# Mutating an antibody Fv against 3-isopropylmalate dehydratase

The starting design was an antibody Fv set against a helix, a strand and neighboring loops of 3-isopropylmalate dehydratase from Aquificaceae. Every complex described here was modeled, and every binding outcome is a prediction rather than a measurement.

Target sequence: MKVKGDVVKEILEELKSLPFVEEVYITSPREGADVGLLIKGRGKASERIHDINTAVNSVATSSDNPEEWVFVSWEWEEVEGR

Starting design: VH: QVQLQESGPGLVAPSQSLSITCTVSGFPLDISFFNWVRQPPGKGLEWLGMINVLGKTFYNSALKSRLSISKDNSKSQVFLKMNSLHTDDTARYYCARGGGRYLDYWGQGTTVTVSS VL: DIVLTQSPASLSASVGETVTITCRASGNINNYLAWYQQKQGKSPQLLVYYASNLADGVPSRFSGSGSGTQYSLKINSLQPDDFGSYYCQHFVNGPTFGGGTKLEIK

Folding the sequences together gives this model.
């Protein structure tokens, strides 16, 4: 069974692998989630929401055992890339 | 505005199958979990199953052999199928959105009566 | 599987009274407990999440409390609109609901 910290590390790695993501910070969770994230990157939230949720949930809620799931709340901040 | 609306057959004979559609508006299907919950007349709530952002399904263990949940992101629809109906399956069937461990938006439900 | 036992199953009370409804889990649910209100003929609505947090728009006369296996919903100064059924729900292997508490006007 993976521990919550290991799942969070994998989520951060998956998000940072996305070409439009620049920075990811752990924040206070919203609405009863287990962890909050602030994701900074290029583009509008409406353009990124699908890819972000796919990356997050490919790790966070993909296990056949829901007890291993980590519920994530995240916020997006548009920034200019380099 | 988030809205969920169930559509089902109303009356179904025993041993047949039930199909219910939840039509979702106000947000894309691939950002939330969707749940099916039923309520027999005068009785409590019973969770049936869910489908996650990636399309993976999880079911109430007591009913798993009879249930199938699916979705069509392009139509903004979530589907419930239940096989081998009994009169005890008479209930109001709800779809509900989950962003976490709780169900923050519910449809109005659709009543299904299983009777000869 | 973790079972939720709600008590009482039904309760009669008058407008202005304070009531408490309880929900006991057969195992530790780590405060992952929600409360729902269902008015007659309507869909359930989320009241409380994570044991004690009020959902948006819920009046402050509602409060949730508890930890481990023992949880409560308290309703101060009952209003006419508060009568209906109340359900607790945990999430260990998916949502699991308690049996409900029917709150009726005396």
């Amino acid at each position: 069974m993976k521990v919550k910290g290991d799942v969070v590390k994998e989520i951060l790695e998956e998000l940072k692998s996305l070409p439009f993501v620049e920075e990811v910070y752990i924040t206070s969770p919203r609405e009863g989630a287990d962890v909050g994230l602030l994701i900074k990157g290029r583009g509008k939230a409406s353009e990124r929401i699908h890819d972000i949720n796919t990356a997050v949930n490919s790790v966070a809620t993909s296990s056949d055992n829901p007890e291993e799931w980590v519920f994530v709340s995240w916020e997006w901040e548009e920034v200019e890339g380099r | 505005q988030v809205q969920l609306q169930e559509s089902g057959p109303g009356l179904v004979a025993p041993s047949q199958s039930l199909s219910i559609t939840c039509t979702v508006s106000g947000f894309p299907l691939d950002i939330s979990f969707f749940n099916w919950v039923r309520q027999p007349p005068g009785k409590g709530l019973e969770w049936l199953g869910m489908i996650n952002v990636l399309g993976k399904t999880f079911y109430n263990s007591a009913l798993k052999s009879r249930l199938s949940i699916s979705k069509d992101n392009s139509k903004s629809q979530v589907f419930l199928k239940m096989n081998s109906l009994h009169t005890d399956d008479t209930a109001r069937y709800y779809c509900a959105r989950g962003g976490g461990r709780y169900l923050d938006y519910w449809g109005q439900g659709t009543t299904v009566t299983v009777s000869s | 599987d973790i079972v939720l036992t709600q008590s009482p199953a039904s309760l009669s009370a008058s407008v202005g009274e304070t009531v408490t409804i309880t929900c006991r889990a057969s195992g530790n649910i780590n405060n992952y407990l929600a409360w729902y209100q269902q008015k007659q003929g309507k869909s359930p609505q989320l009241l409380v999440y994570y044991a004690s947090n009020l959902a948006d728009g819920v009046p402050s006369r509602f409060s949730g409390s508890g930890s481990g296996t023992q949880y409560s919903l308290k309703i101060n100064s009952l209003q006419p609109d508060d009568f209906g059924s109340y359900y607790c729900q945990h999430f260990v292997n998916g949502p699991t609901f308690g049996g409900g508490t029917k709150l009726e006007i005396k």

Numbering runs sequentially along each chain, not by an antibody scheme. Heavy D30, I31, V53 and L54 lay along the target helix around H50 to S58. Heavy F33 and light F91 met target W69 and F71, while heavy K56 and R101 formed salt bridges with target D64 and D34, respectively.

## Step 1: heavy F34V, N52S, K56L and light N31K

These mutations ranked far worse than the start. Heavy N52 and K56 had hydrogen-bonded to the target backbone at T61 and S62, while heavy F34 and light N31 had no lasting contact. The mutant could not be placed reliably, leaving the cause open.

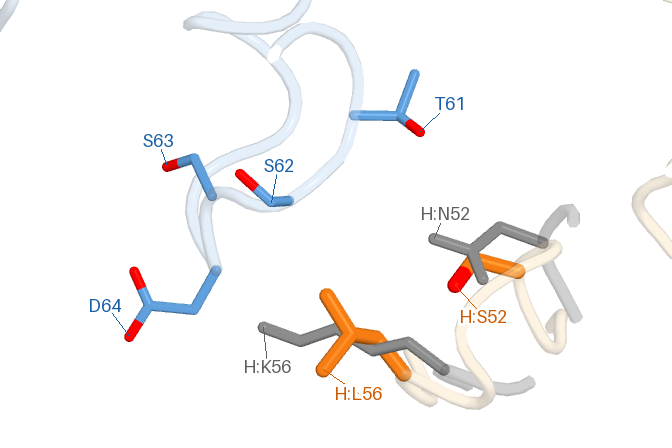
Heavy K56L and N52S beside target T61 to D64, with old side chains gray, new ones orange and target residues blue. The close-ups each come from a single predicted structure, whose polar contacts are dashed; the text counts only contacts that most of the models share.

## Step 2: heavy I31Q, L54N and K56Q

Predicted affinity fell sharply, and no dependable complex emerged. Heavy I31 had rested against target I49 and N53, and heavy L54 against target T54, N57 and S58. Polar amides may have covered this helix poorly, though heavy K56 also lost its charge.

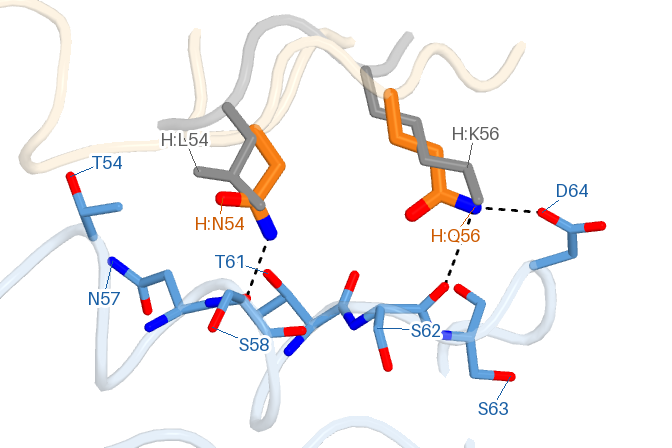
Heavy L54N and K56Q near target T54, N57, S58 and T61 to D64.

## Step 3: heavy K56L, G100F and light N93S

Predicted affinity increased, and all three mutations were carried forward. Heavy G100 had only grazed target F71, whereas phenylalanine spread across target E31 to A33 and F71 to S73. Covering that surface plausibly helped, although it was not tested alone. Heavy L56 leaned on target S62, giving up lysine's hydrogen bond and salt bridge. Light 93 stayed peripheral.

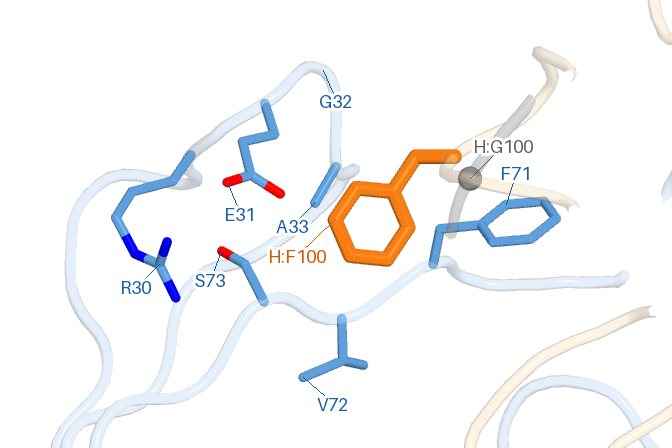
Heavy G100F among target R30 to A33 and F71 to S73.

## Step 4: heavy I31P and V53M

This pair ranked far below the best design so far. Heavy M53 added target N53 to its contact with N57, but heavy P31 lost isoleucine's hold on the helix. Proline's short reach and constrained backbone may have been the problem.

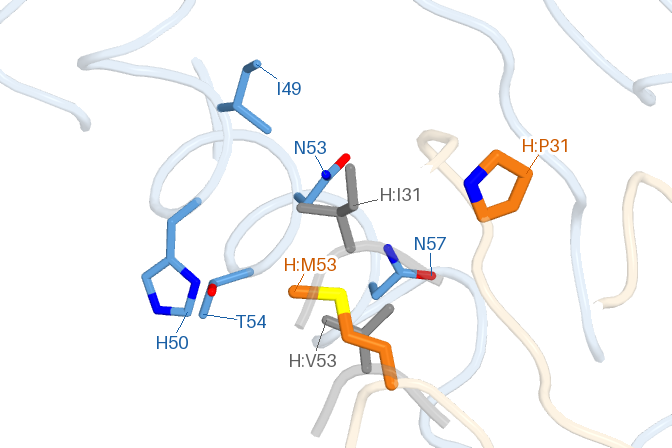
Heavy V53M and I31P beside target I49, H50, N53, T54 and N57.

## Step 5: heavy P28A and light V92W

Predicted affinity was much lower, with no trustworthy placement of the Fv. Heavy P28 had touched target H50, and light V92 target E67. Alanine may have loosened its loop, or tryptophan crowded the interface edge.

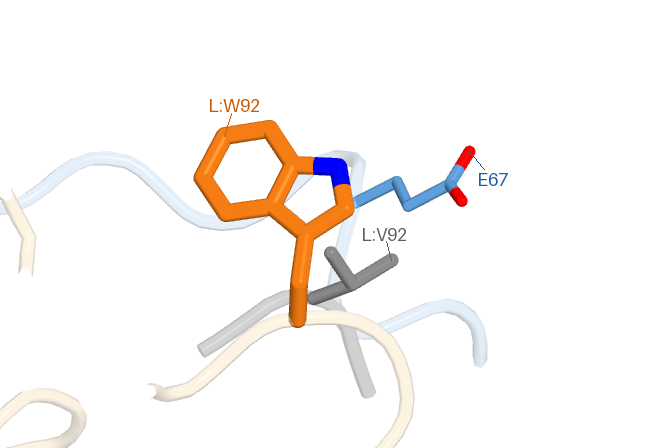
Light V92W beside target E67.

## Step 6: heavy F34V, G99Y and Y102R

Predicted affinity was essentially unchanged, so none was kept. Heavy Y99 gained a hydrogen bond to target E31, heavy R102 preserved tyrosine's bond to that residue's backbone, and heavy V34 stayed off the interface. Lost packing at target I49, H50 and G32 may have offset the gain.

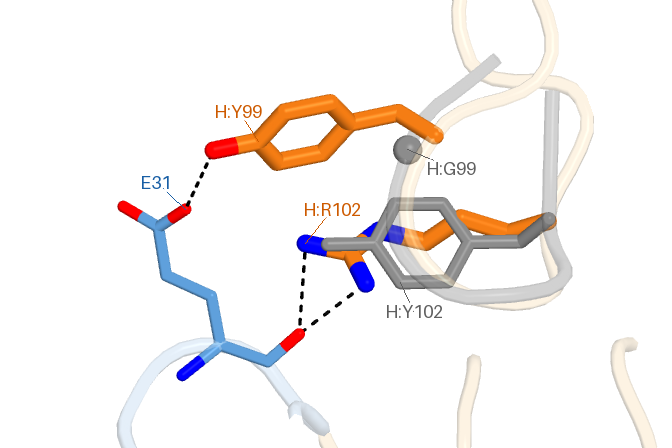
Heavy Y102R and G99Y beside target E31.

## Step 7: heavy P28L, F33V, F100W and light V92N

The design ranked far worse. Heavy L28 still met target H50, and heavy W100 covered most of phenylalanine's patch. However, heavy V33 lost target T61 and F71, keeping only W69, and light N92 only brushed target P66 and E67. Removing a central aromatic ring was a likely cost.

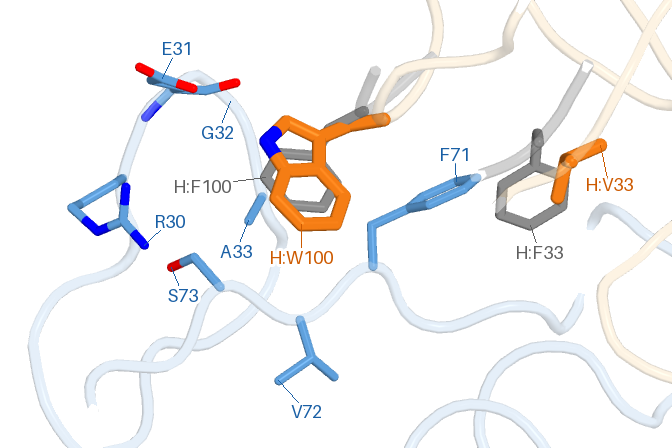
Heavy F100W and F33V with target R30 to A33 and F71 to S73.

## Step 8: heavy F100N, light Y50D and F91M

Predicted affinity dropped steeply, and the binding arrangement became uncertain. Heavy F100 and light F91 had both met target F71, while light Y50 had covered target G32. Lost aromatic packing could explain this, as could placing aspartate near the acidic target E31 and D34.

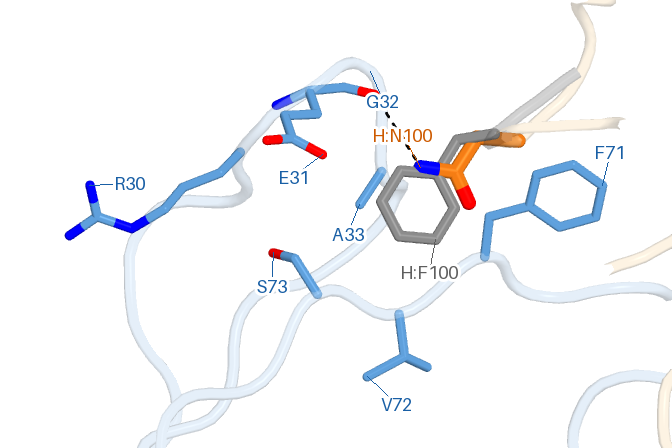
Heavy F100N with target R30 to A33 and F71 to S73.

## Step 9: heavy D30E and F58I

The ranking stayed about level, and neither mutation was retained. Heavy E30 lost aspartate's hydrogen bond to target H50, while heavy I58 preserved phenylalanine's contacts with target D64, P66 and W69. Neither that bond nor that ring appeared essential.

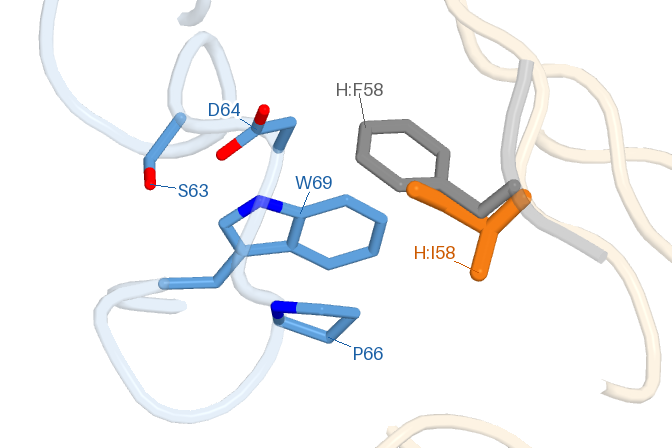
Heavy F58I beside target S63, D64, P66 and W69.

## Step 10: heavy V53P and G99Y

Predicted affinity rose, making this the best design so far. Heavy P53 reached target T61 as well as N57, and heavy Y99 hydrogen-bonded to target E31. Heavy I31 gained a backbone hydrogen bond to target N57. Proline may have settled the loops against the helix, since heavy G99Y had brought no net gain with different partners in step 6.

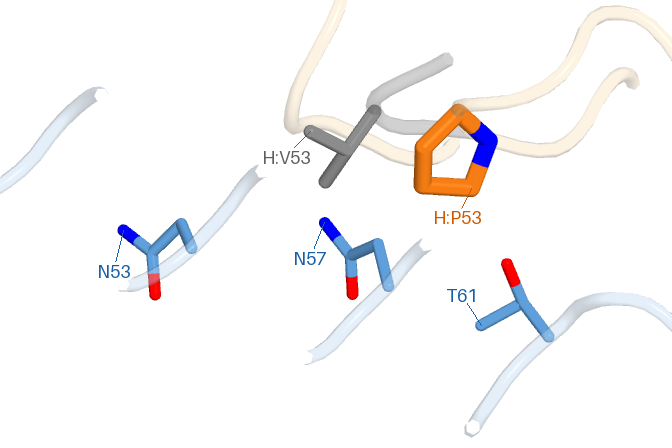
Heavy V53P beside target N53, N57 and T61.

## Step 11: heavy L54W and light Y49V

These changes ranked much worse. Heavy W54 exchanged leucine's contact with target S62 for T54, while light V49 still reached target E31. Heavy N52 lost its bond to target T61, and heavy F33 left target F71, suggesting that the bulky tryptophan displaced its neighbors.

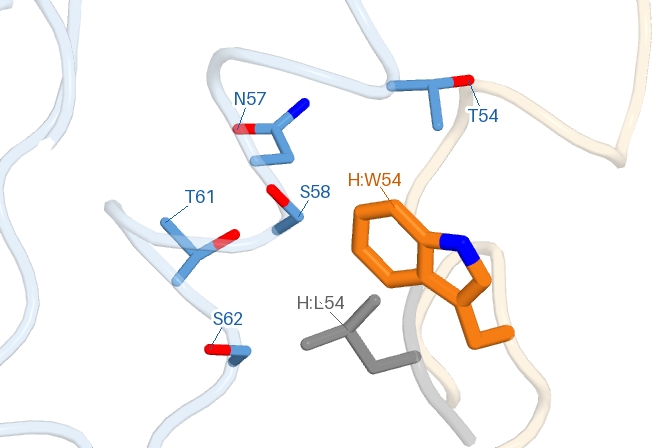
Heavy L54W against target T54, N57, S58, T61 and S62.

## Step 12: heavy F34V, Y102R, light V92S and P95M

Predicted affinity was higher, and all four mutations were kept. Heavy R102 hydrogen-bonded to the backbone of target E31, which tyrosine by now only skimmed, and its positive charge may have suited that acidic loop. Light S92 eased away from target E67. Heavy 34 and light 95 made no lasting contact before or after, so the contacts explain little of the gain.

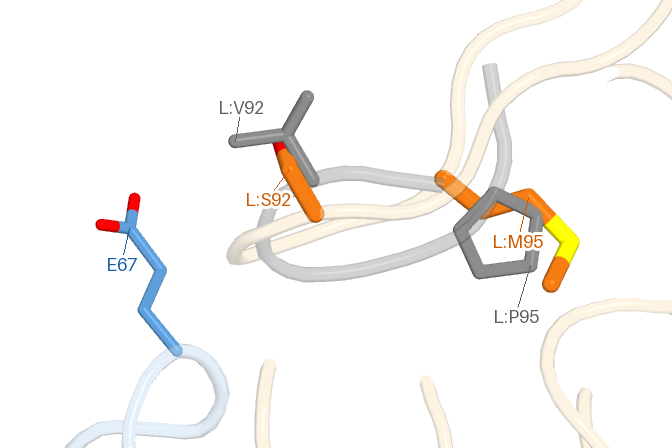
Light V92S and P95M with target E67.

## Step 13: heavy M50A, L54I, Y99F and light Y49V

A large decrease in predicted affinity followed. Heavy A50 no longer reached target W69, and heavy I54 kept target S62 but lost N57 and S58. Heavy F99 lacked the hydroxyl that had bonded to target E31, and light V49 also lost touch with that glutamate. Any of these losses could have contributed.

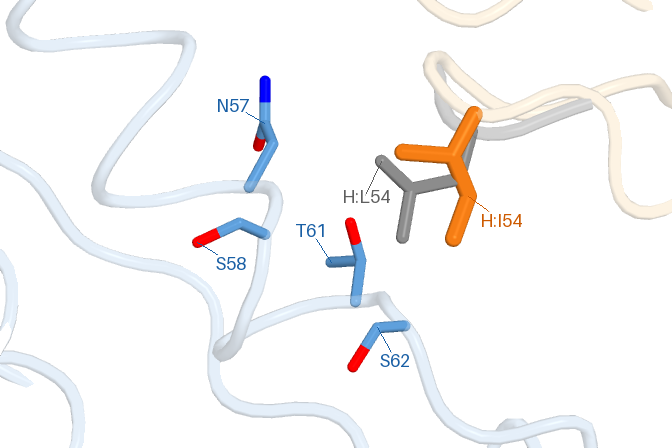
Heavy L54I beside target N57, S58, T61 and S62.

## Step 14: heavy P28S, L54M and light S93D

This variant ranked worse. Heavy S28 lost target H50, and heavy M54 made only glancing contact where leucine had fitted closely. Light D93 touched target P66 but put a negative charge near target E67, probably an unfavorable pairing.

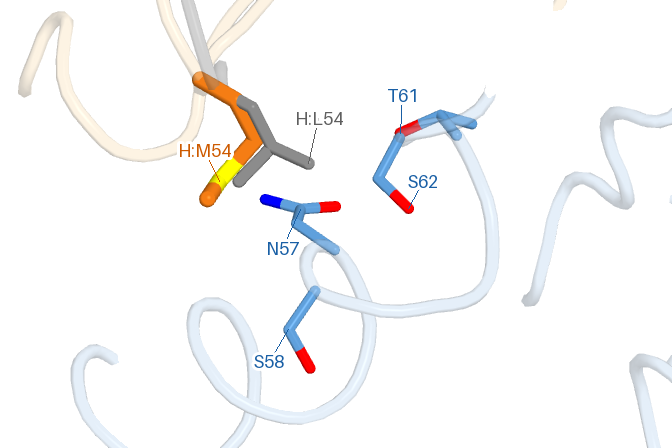
Heavy L54M beside target N57, S58, T61 and S62.

## Step 15: heavy F33L, P53Y and L56Q

Predicted affinity decreased. Heavy Y53 hydrogen-bonded to the target backbone at N57 and S58, and heavy Q56 did so at target S62. Yet heavy L33 lost target T61 and F71, and heavy L54 left the helix. The new bonds apparently did not repay the lost packing.

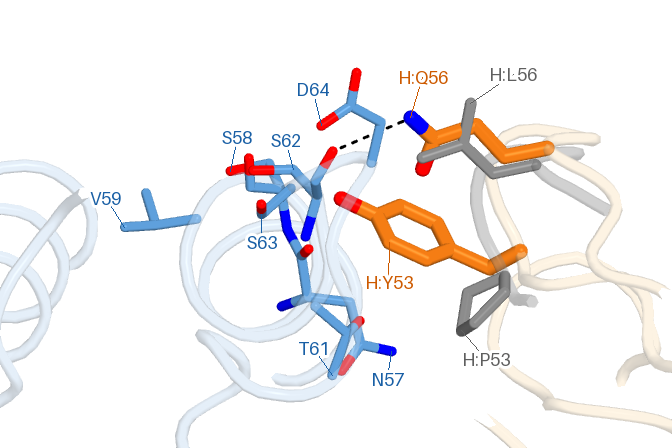
Heavy P53Y and L56Q along target N57 to V59 and T61 to D64.

## Step 16: heavy Y99H, R101Y and light S92V

The result ranked far below the best design so far. Heavy H99 kept a hydrogen bond to target E31, and light V92 made no lasting contact. Heavy Y101 still met target F71 but replaced arginine's salt bridge to target D34 with a hydrogen bond. That was a plausible cost, even though heavy R102 gained a salt bridge to target E31.

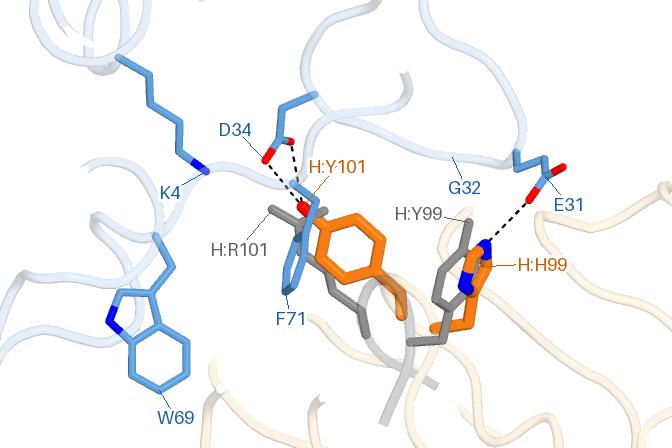
Heavy R101Y and Y99H near target K4, E31, G32, D34, W69 and F71.

## The final design

The best design came from step 12 and ranked far better than the start, with a confidently modeled interface. It carried heavy F34V, V53P, K56L, G99Y, G100F and Y102R, plus light V92S, N93S and P95M.

Final design: VH: QVQLQESGPGLVAPSQSLSITCTVSGFPLDISFVNWVRQPPGKGLEWLGMINPLGLTFYNSALKSRLSISKDNSKSQVFLKMNSLHTDDTARYYCARGYFRRLDYWGQGTTVTVSS VL: DIVLTQSPASLSASVGETVTITCRASGNINNYLAWYQQKQGKSPQLLVYYASNLADGVPSRFSGSGSGTQYSLKINSLQPDDFGSYYCQHFSSGMTFGGGTKLEIK

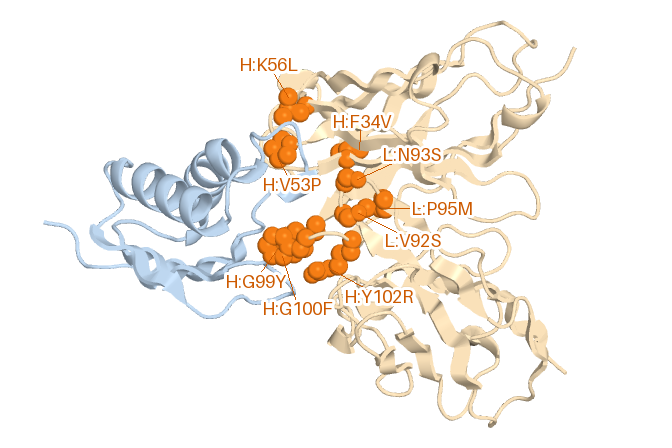
The final complex, with the target pale blue, the binder pale orange and side chains differing from the start as orange spheres.

## What this target wants from a binder

Because mutations came in groups, preferences at single positions remain inferences. The predictions favored aromatic rings around target W69 and F71, supplied by heavy F33, heavy F100 and light F91, with heavy M50 alongside. Along the target helix they favored compact nonpolar side chains at heavy P28, I31, P53 and L54, with heavy N52 bonding to the backbone of target T61. The acidic target loop suited hydrogen-bond donors and positive charge: heavy Y99 and R102 at target E31, and heavy R101 at target D34.

Heavy 30 and 58 tolerated modest changes, and the salt bridge from heavy 56 was dispensable. The predictions argued against shrinking heavy F33, replacing heavy L54, removing the charge of heavy R101, or placing acidic side chains near target E31, D34 or E67.